Researcher: A tryptophan sits in a loop at the binding site of our target, an NrdH-like glutaredoxin.

The target sequence is: MIQVFGKPGCPGCEQVKKLLDREGAVYEYYDISTTDNDWAMDVLKEHGVKQVPLVLSWTHQPIVGFKPDVIKQVVRAYEQSAPSGVPPLTYDQEGR

The starting 85-residue minibinder is: QLLKHAFNIWVEVEGKNLIMILRKDGEIKVYMKDKPKMSEDFIKKLIEPALDMVKEIEKKENESPLKQVFIVDGKTVQIGVVKIN

Predicted starting complex, target first:
Amino acid sequence: MIQVFGKPGCPGCEQVKKLLDREGAVYEYYDISTTDNDWAMDVLKEHGVKQVPLVLSWTHQPIVGFKPDVIKQVVRAYEQSAPSGVPPLTYDQEGR
Amino acid sequence: QLLKHAFNIWVEVEGKNLIMILRKDGEIKVYMKDKPKMSEDFIKKLIEPALDMVKEIEKKENESPLKQVFIVDGKTVQIGVVKIN
Repeated sequence: MIQVFGKPGCPGCEQVKKLLDREGAVYEYYDISTTDNDWAMDVLKEHGVKQVPLVLSWTHQPIVGFKPDVIKQVVRAYEQSAPSGVPPLTYDQEGR
Repeated sequence: QLLKHAFNIWVEVEGKNLIMILRKDGEIKVYMKDKPKMSEDFIKKLIEPALDMVKEIEKKENESPLKQVFIVDGKTVQIGVVKIN
């Protein structure tokens, strides 16, 4: 799932959400300004990121700021997330 | 000097997500939206498959980004690994 880190009053954060909504992407949005999301601020700190929006994925390097072409590449990568040529690897035989 | 790169590790299981960050010194930090969504015991079982994926990238037997599917405690787990430096 694409993860977007932002805050209130952030125009770039709203632009990321609008782009992802338009592309039909599945994402979670985390507000770094709330005390309920202290973990989200720690994630920014771990990446050395001091500003939002921050877009994290399993497909691309962290994206800082509203970068629509790269964000669209993330969306496309997620649509292709299990290409038929990549076999699932399991800790199979555990039957679970 | 355990690893040549740091890694972001993305885990999805039953619609729940967590982020693991693996540092070059081998330290793993785990971040999730709501801490009670997954038990610490289950999260610990995710470390070995995630590290195996990192080893494949570091040995150039695979490339970043890498996504794999696992069965852990009877649950389907998707793990994605991306090299971040």

How do they meet?

Modeller: That tryptophan, Trp58, touches binder Trp10, Pro65, Lys67 and Val82. Binder strands also cover a target helix carrying Trp39, Asp42, Val43 and Glu46, while strand 4 pairs with the target's tail at Leu89. These structures are computed, and every effect on binding is an estimate that no experiment has checked.

Researcher: What happens with binder methionine 32 to glutamate, proline 65 to leucine and lysine 75 to glutamine?

Modeller: Predicted affinity decreases. Originally, Met32 in a loop grazes target Trp39, Pro65 rests against target Trp58 and Thr59, and Lys75 has no stable partner. The mutant cannot be placed reliably, so the cause is unclear.

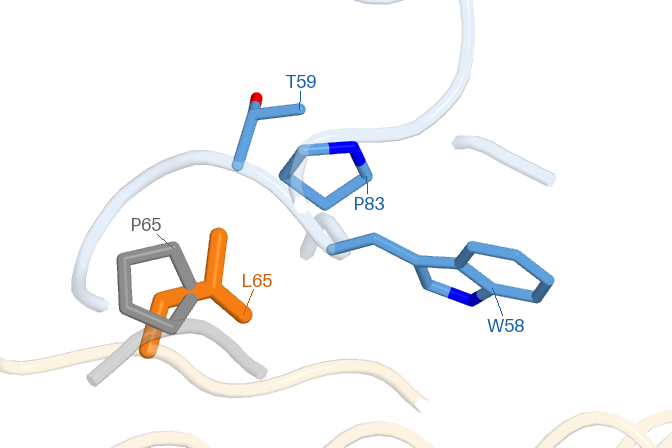
Proline 65 to leucine near target Trp58, Thr59 and Pro83, with the old side chain gray, the new one orange and target residues blue. Only one of the repeated predictions is pictured each time, with dashes for its possible hydrogen bonds; the description keeps to bonds found in a majority of the models.

Researcher: And arginine 23 to lysine, phenylalanine 70 to valine and valine 82 to asparagine?

Modeller: Predicted affinity is about the same. On strand 2, Lys23 preserves the salt bridge to target Glu46. Val70 still touches target Tyr91, while backbone pairing with the tail moves to binder Ile71. On strand 5, Asn82 trades packing against target His60 for hydrogen bonds to that loop's backbone.

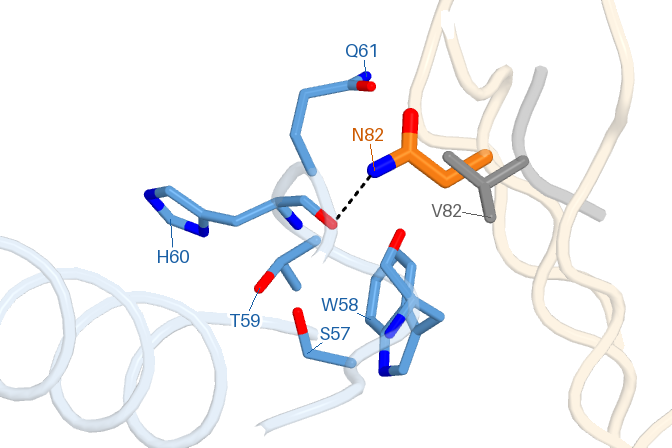
Valine 82 to asparagine beside target residues Ser57 through Gln61.

Researcher: What about methionine 32 to serine, phenylalanine 70 to tyrosine and glycine 80 to arginine?

Modeller: This is a comparable predicted binder. Ser32 only brushes target Trp39, and Tyr70 lies against target Leu89 and Tyr91 without the former backbone bond. Arg80 reaches target Trp58 as binder Lys67 leaves it, so gains and losses may cancel.

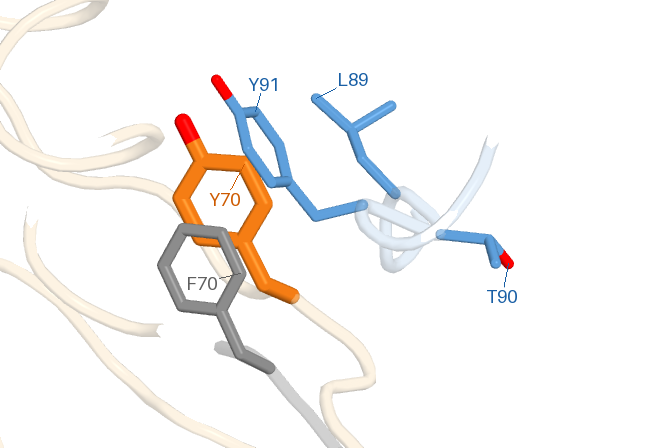
Phenylalanine 70 to tyrosine with target Leu89, Thr90 and Tyr91.

Researcher: Lysine 67 to glutamate, on strand 4?

Modeller: That makes a poorer predicted binder, with no dependable placement. Lysine lies against target Trp58, and its long, positively charged side chain probably suits an aromatic ring better than a carboxylate does.

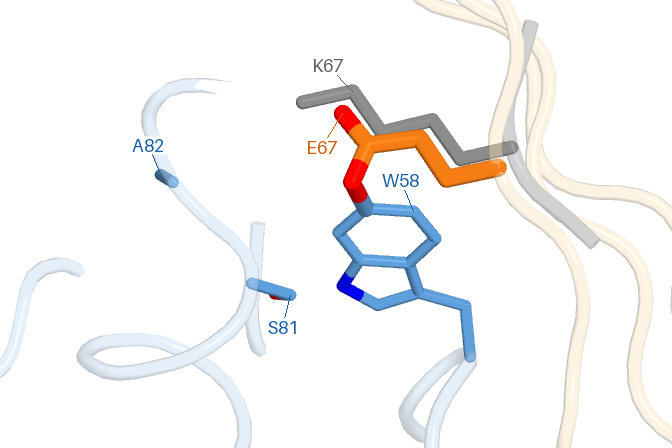
Lysine 67 to glutamate near target Trp58, Ser81 and Ala82.

Researcher: Aspartate 73 to isoleucine, in a loop?

Modeller: Predicted affinity decreases. Asp73 has no lasting target contact and the mutant's placement is uncertain, so contacts do not explain it. Aspartate may help shape the binder's turn.

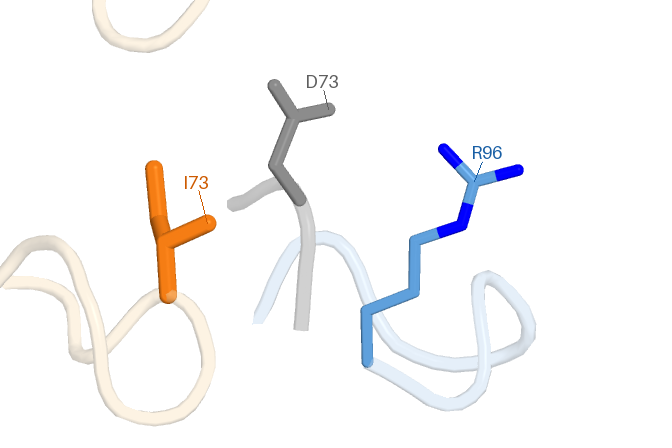
Aspartate 73 to isoleucine near target Arg96, with the mutant laid onto the earlier design's pose.

Researcher: How does valine 69 to phenylalanine fare?

Modeller: Predicted affinity hardly moves. Val69 on strand 4 pairs its backbone with target Leu89, whereas the larger ring meets target Pro83. Binder Gln68 also loses touch with Leu89. The starting design remains the running best.

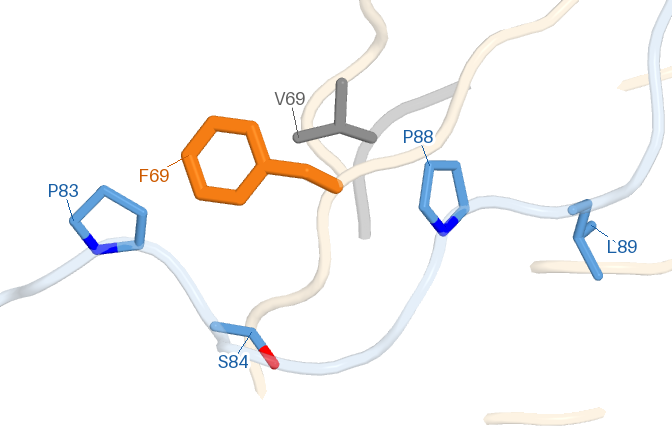
Valine 69 to phenylalanine among target Pro83, Ser84, Pro88 and Leu89.

Researcher: And methionine 32 to glycine?

Modeller: Predicted affinity increases greatly, making this the running best. Either residue only grazes target Trp39, but binder Ile19 now packs against that ring, and binder Ile71 forms backbone hydrogen bonds with target Leu89 and Tyr91. Glycine allows backbone angles that other residues resist, so it may let the loop relax and the strands settle.

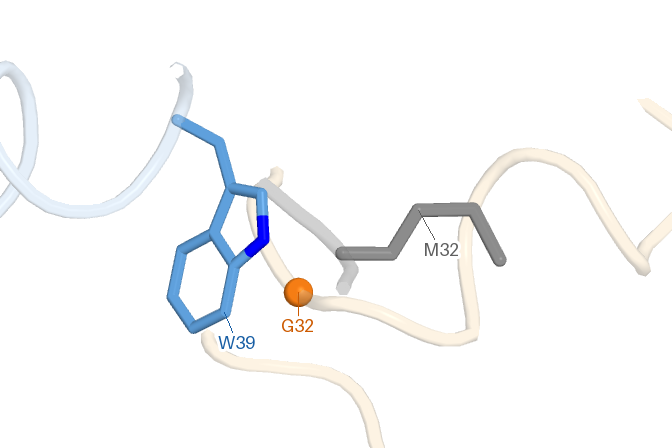
Methionine 32 to glycine beside target Trp39.

Researcher: What do tryptophan 10 to phenylalanine and glutamine 68 to alanine do?

Modeller: They leave predicted affinity about level. On strand 1, Trp10 touches target Trp58, while the smaller Phe10 also nestles against target Gln3, Leu56 and Ser57. Ala68 gives up a marginal contact with target Leu89, and binder Ile19 leaves target Trp39. This mutant is set aside.

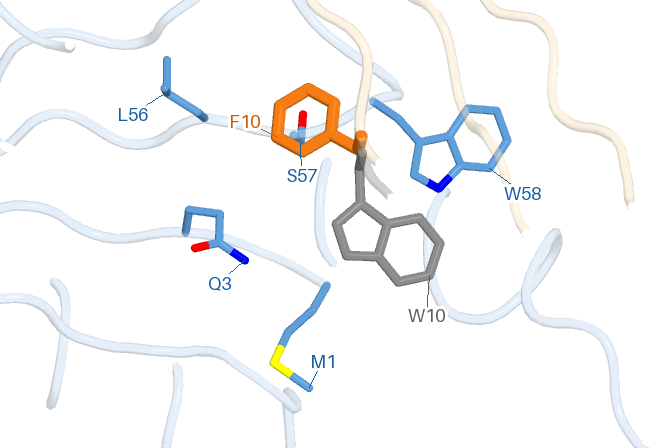
Tryptophan 10 to phenylalanine with target Gln3, Leu56, Ser57 and Trp58.

Researcher: Arginine 23 to threonine, tyrosine 31 to glutamate and lysine 67 to arginine?

Modeller: The result is a far poorer predicted binder. Thr23 loses the salt bridge to target Glu46. Tyr31, on strand 3, spreads across the target helix and hydrogen-bonds to Glu46, whereas Glu31 packs only against target Val43 and puts negative charge near target Asp42. Arg67 retains contact with target Trp58. Lost packing and repulsion at this acidic helix are likely causes, though no substitution is isolated.

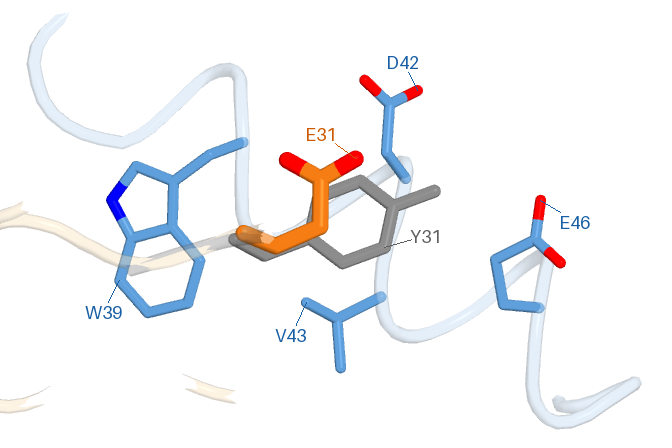
Tyrosine 31 to glutamate against target Trp39, Asp42, Val43 and Glu46.

Researcher: What about tryptophan 10 to phenylalanine with valine 82 to arginine?

Modeller: Predicted affinity increases, and both enter the running best. Phe10 again makes its broader contacts. Arg82 keeps valine's packing against target Trp58 and His60, reaches target Gln61 and donates a hydrogen bond to the backbone of target Thr59. Binder Lys29 loses its salt bridge to target Glu46. Since Phe10 brings no gain alongside Ala68, arginine may matter more here, or the two may cooperate.

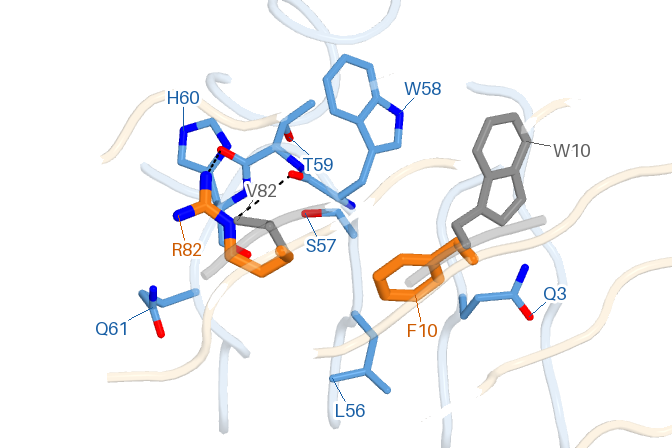
Valine 82 to arginine and tryptophan 10 to phenylalanine with target Gln3 and Leu56 through Gln61.

Researcher: Lysine 29 to glutamine, proline 65 to serine and lysine 83 to tyrosine?

Modeller: There is little change in predicted affinity. Position 29 on strand 3 only skims target Glu46 either way. Ser65 exchanges contact with target Thr59 for a hydrogen bond to the backbone of target Trp58. Tyr83 keeps lysine's backbone bond to target Gln61.

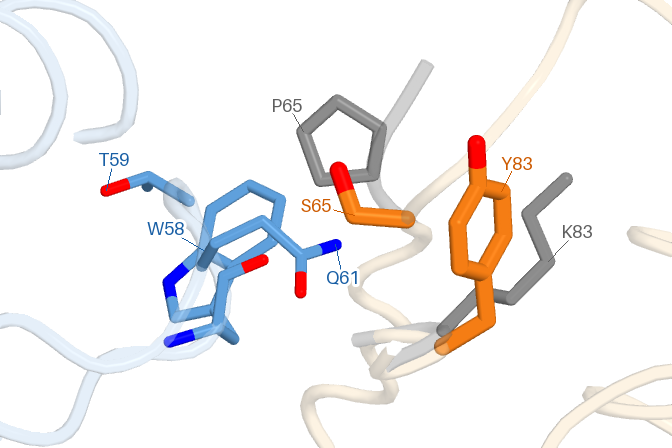
Proline 65 to serine and lysine 83 to tyrosine near target Trp58, Thr59 and Gln61, with the old binder laid onto the new pose.

Researcher: Lysine 45 to arginine, in the binder's helix?

Modeller: Predicted affinity holds steady. Arginine rests against target Gln93, which lysine scarcely reaches, and binder Asp73 pairs its backbone with target Tyr91. Binder Arg82 meanwhile slips off target Gln61.

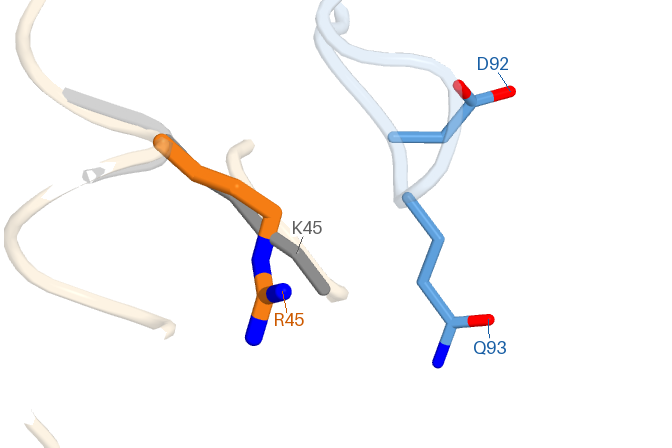
Lysine 45 to arginine beside target Asp92 and Gln93.

Researcher: Leucine 66 to phenylalanine, on strand 4?

Modeller: It is a similar predicted binder. Both side chains merely brush target Trp58, so the ring adds no packing.

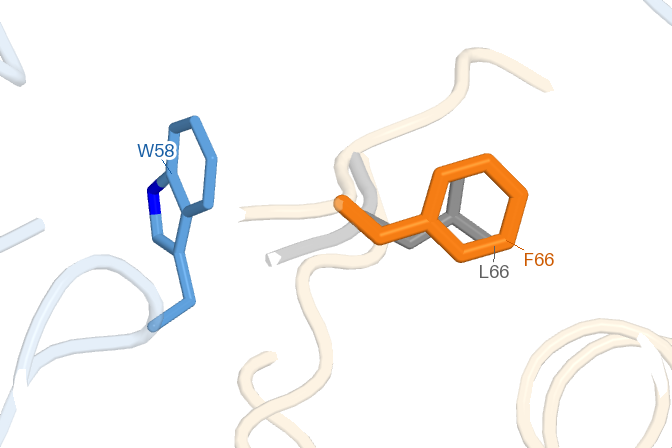
Leucine 66 to phenylalanine near target Trp58.

Researcher: How about isoleucine 19 to leucine, proline 65 to arginine and glutamine 68 to alanine?

Modeller: This is a better predicted binder and becomes the running best. Position 19 on strand 2 moves from target Gln3 and Phe5 to the hydrophobic Val43. Arg65 retains target Trp58 and Thr59, hydrogen-bonds to the Thr59 backbone and extends to target Glu94 and Gly95. Position 68 stays out of steady contact. The binder shifts, and its helix releases target Tyr91. Arginine's reach and leucine's fit may both help, but their effects cannot be separated.

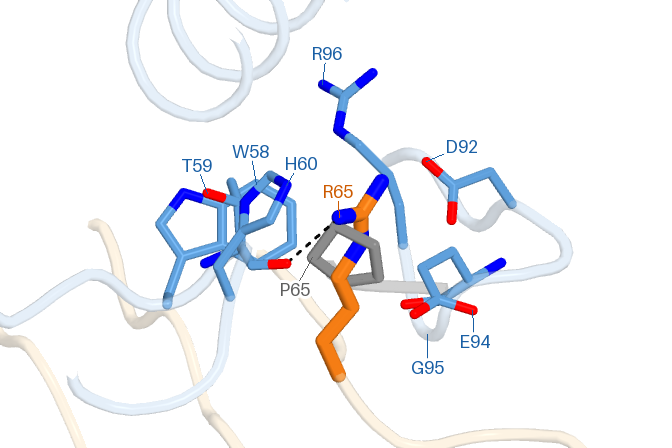
Proline 65 to arginine with target Trp58, Thr59, Glu94 and Gly95.

Researcher: Glycine 32 to tyrosine and serine 64 to lysine, both in loops?

Modeller: Predicted affinity decreases. Tyr32 is as marginal at target Trp39 as glycine, and position 64 still lacks a partner. The binder shifts, however, separating its Tyr31 from target Glu46 and breaking its Arg82 bond to the backbone of target His60. A less flexible loop at position 32 could be responsible.

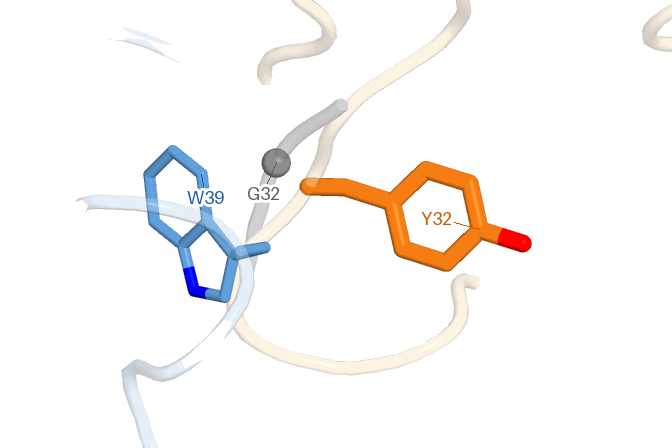
Glycine 32 to tyrosine beside target Trp39.

Researcher: Arginine 65 to phenylalanine, leucine 66 to glutamate and lysine 67 to proline?

Modeller: Predicted affinity is roughly unchanged. Phe65 loses most of arginine's contacts, but position 66 moves from target Tyr91 to Trp58 and Ser81. Pro67 stays against Trp58 without lysine's hydrogen bond to Ser81, and binder Ser64 joins it. This repacking around the ring may compensate.

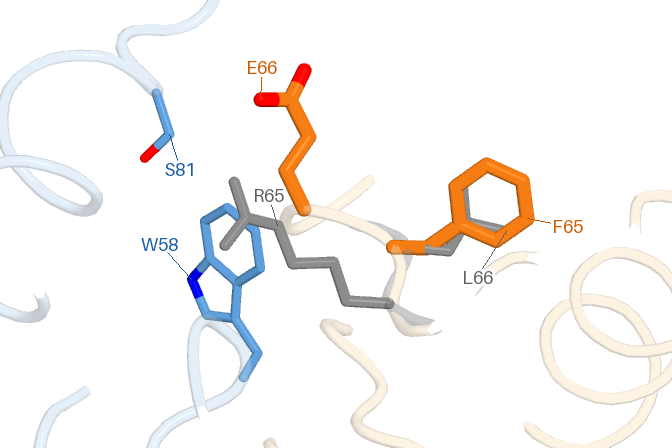
Arginine 65 to phenylalanine and leucine 66 to glutamate near target Trp58 and Ser81, with the old binder laid onto the new pose.

Researcher: And glutamate 12 to phenylalanine with leucine 19 to valine?

Modeller: Together they give a poorer predicted binder. On strand 1, Phe12 still touches target Met1 but cannot make glutamate's hydrogen bond to its backbone. The shorter Val19 no longer reaches target Val43, and binder Arg82 loses its bond to target His60. Either substitution could be the cause.

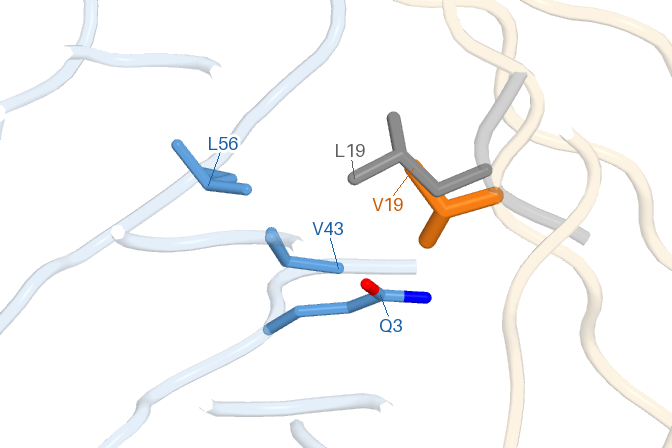
Leucine 19 to valine among target Gln3, Val43 and Leu56.

Researcher: Glycine 32 to phenylalanine, serine 64 to arginine and leucine 66 to tryptophan?

Modeller: Predicted affinity decreases sharply. Phe32 gains a backbone hydrogen bond to target Trp39, Arg64 grazes target Gln61, and Trp66 trades target Tyr91 for Ser84 and Leu89. Yet the binder shifts, again parting its Tyr31 from target Glu46 and breaking its Arg82 bond to target His60. The resemblance to the Tyr32 mutant suggests that a ring at position 32 unsettles the wider interface.

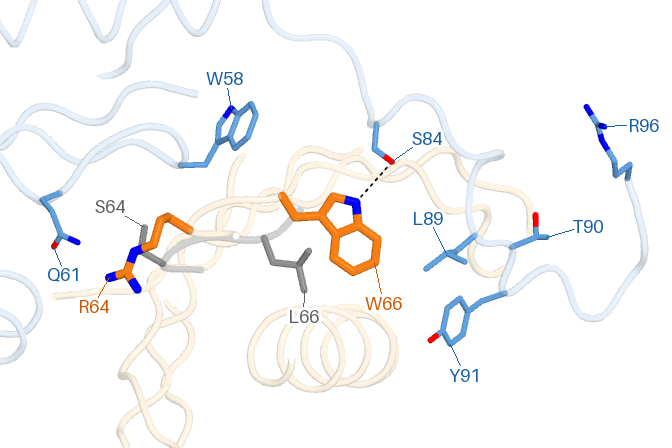
Leucine 66 to tryptophan and serine 64 to arginine with target Trp58, Gln61, Ser84, Leu89 and Tyr91.

Researcher: What of lysine 33 to valine, lysine 83 to tyrosine and isoleucine 84 to asparagine?

Modeller: Predicted affinity decreases. Val33 preserves its loop's contacts with target Tyr30 and Trp39. Position 83 loses its backbone bond to target Gln61, and polar Asn84 gives up isoleucine's packing against target Pro62, although the shifted binder's helix regains target Tyr91. Tyr83 is tolerated in an earlier mutant, so suspicion falls more on Asn84, without proof.

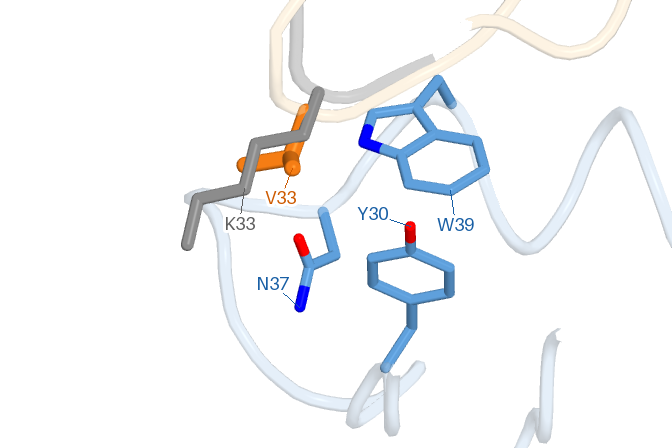
Lysine 33 to valine near target Tyr30, Asn37 and Trp39.

Researcher: Which design ranks highest overall?

Modeller: The one carrying Phe10, Leu19, Gly32, Arg65, Ala68 and Arg82. It is a far better predicted binder than the start, with a confidently modelled interface.

Its sequence is: QLLKHAFNIFVEVEGKNLLMILRKDGEIKVYGKDKPKMSEDFIKKLIEPALDMVKEIEKKENESRLKAVFIVDGKTVQIGVRKIN

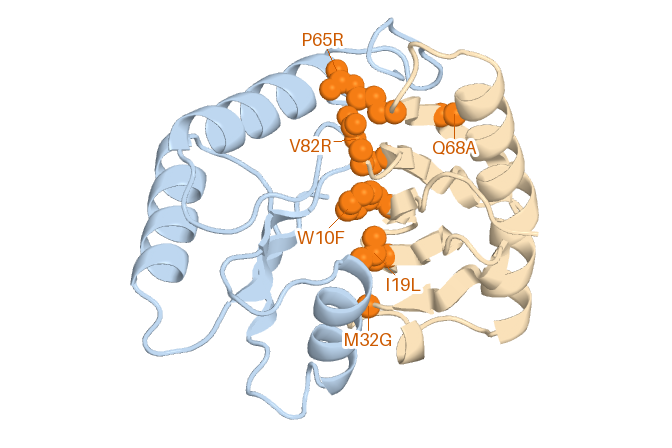
The whole final complex, with the target pale blue, the binder pale orange and side chains that differ from the start as orange spheres.

Researcher: What does this target want from a binder?

Modeller: At the target's acidic helix, the predictions favor a positive side chain at binder position 23 for Glu46, tyrosine at 31 for packing and hydrogen bonding, and leucine at 19 to reach Val43. Glycine at binder position 32 has the clearest support, despite hardly touching the target.

Around target Trp58, they favor an aromatic ring at binder position 10, lysine at 67, and arginines at 65 and 82 that combine packing with hydrogen bonds to the loop's backbone, although positions 65 to 67 accept another arrangement. At the edges, they lean toward keeping binder Glu12 by target Met1 and hydrophobic binder Ile84 against target Pro62.

They disfavor glutamate at binder position 67 and isoleucine at 73. On the less direct evidence of combined substitutions, they also argue against negative charge at 31 and bulky rings at 32.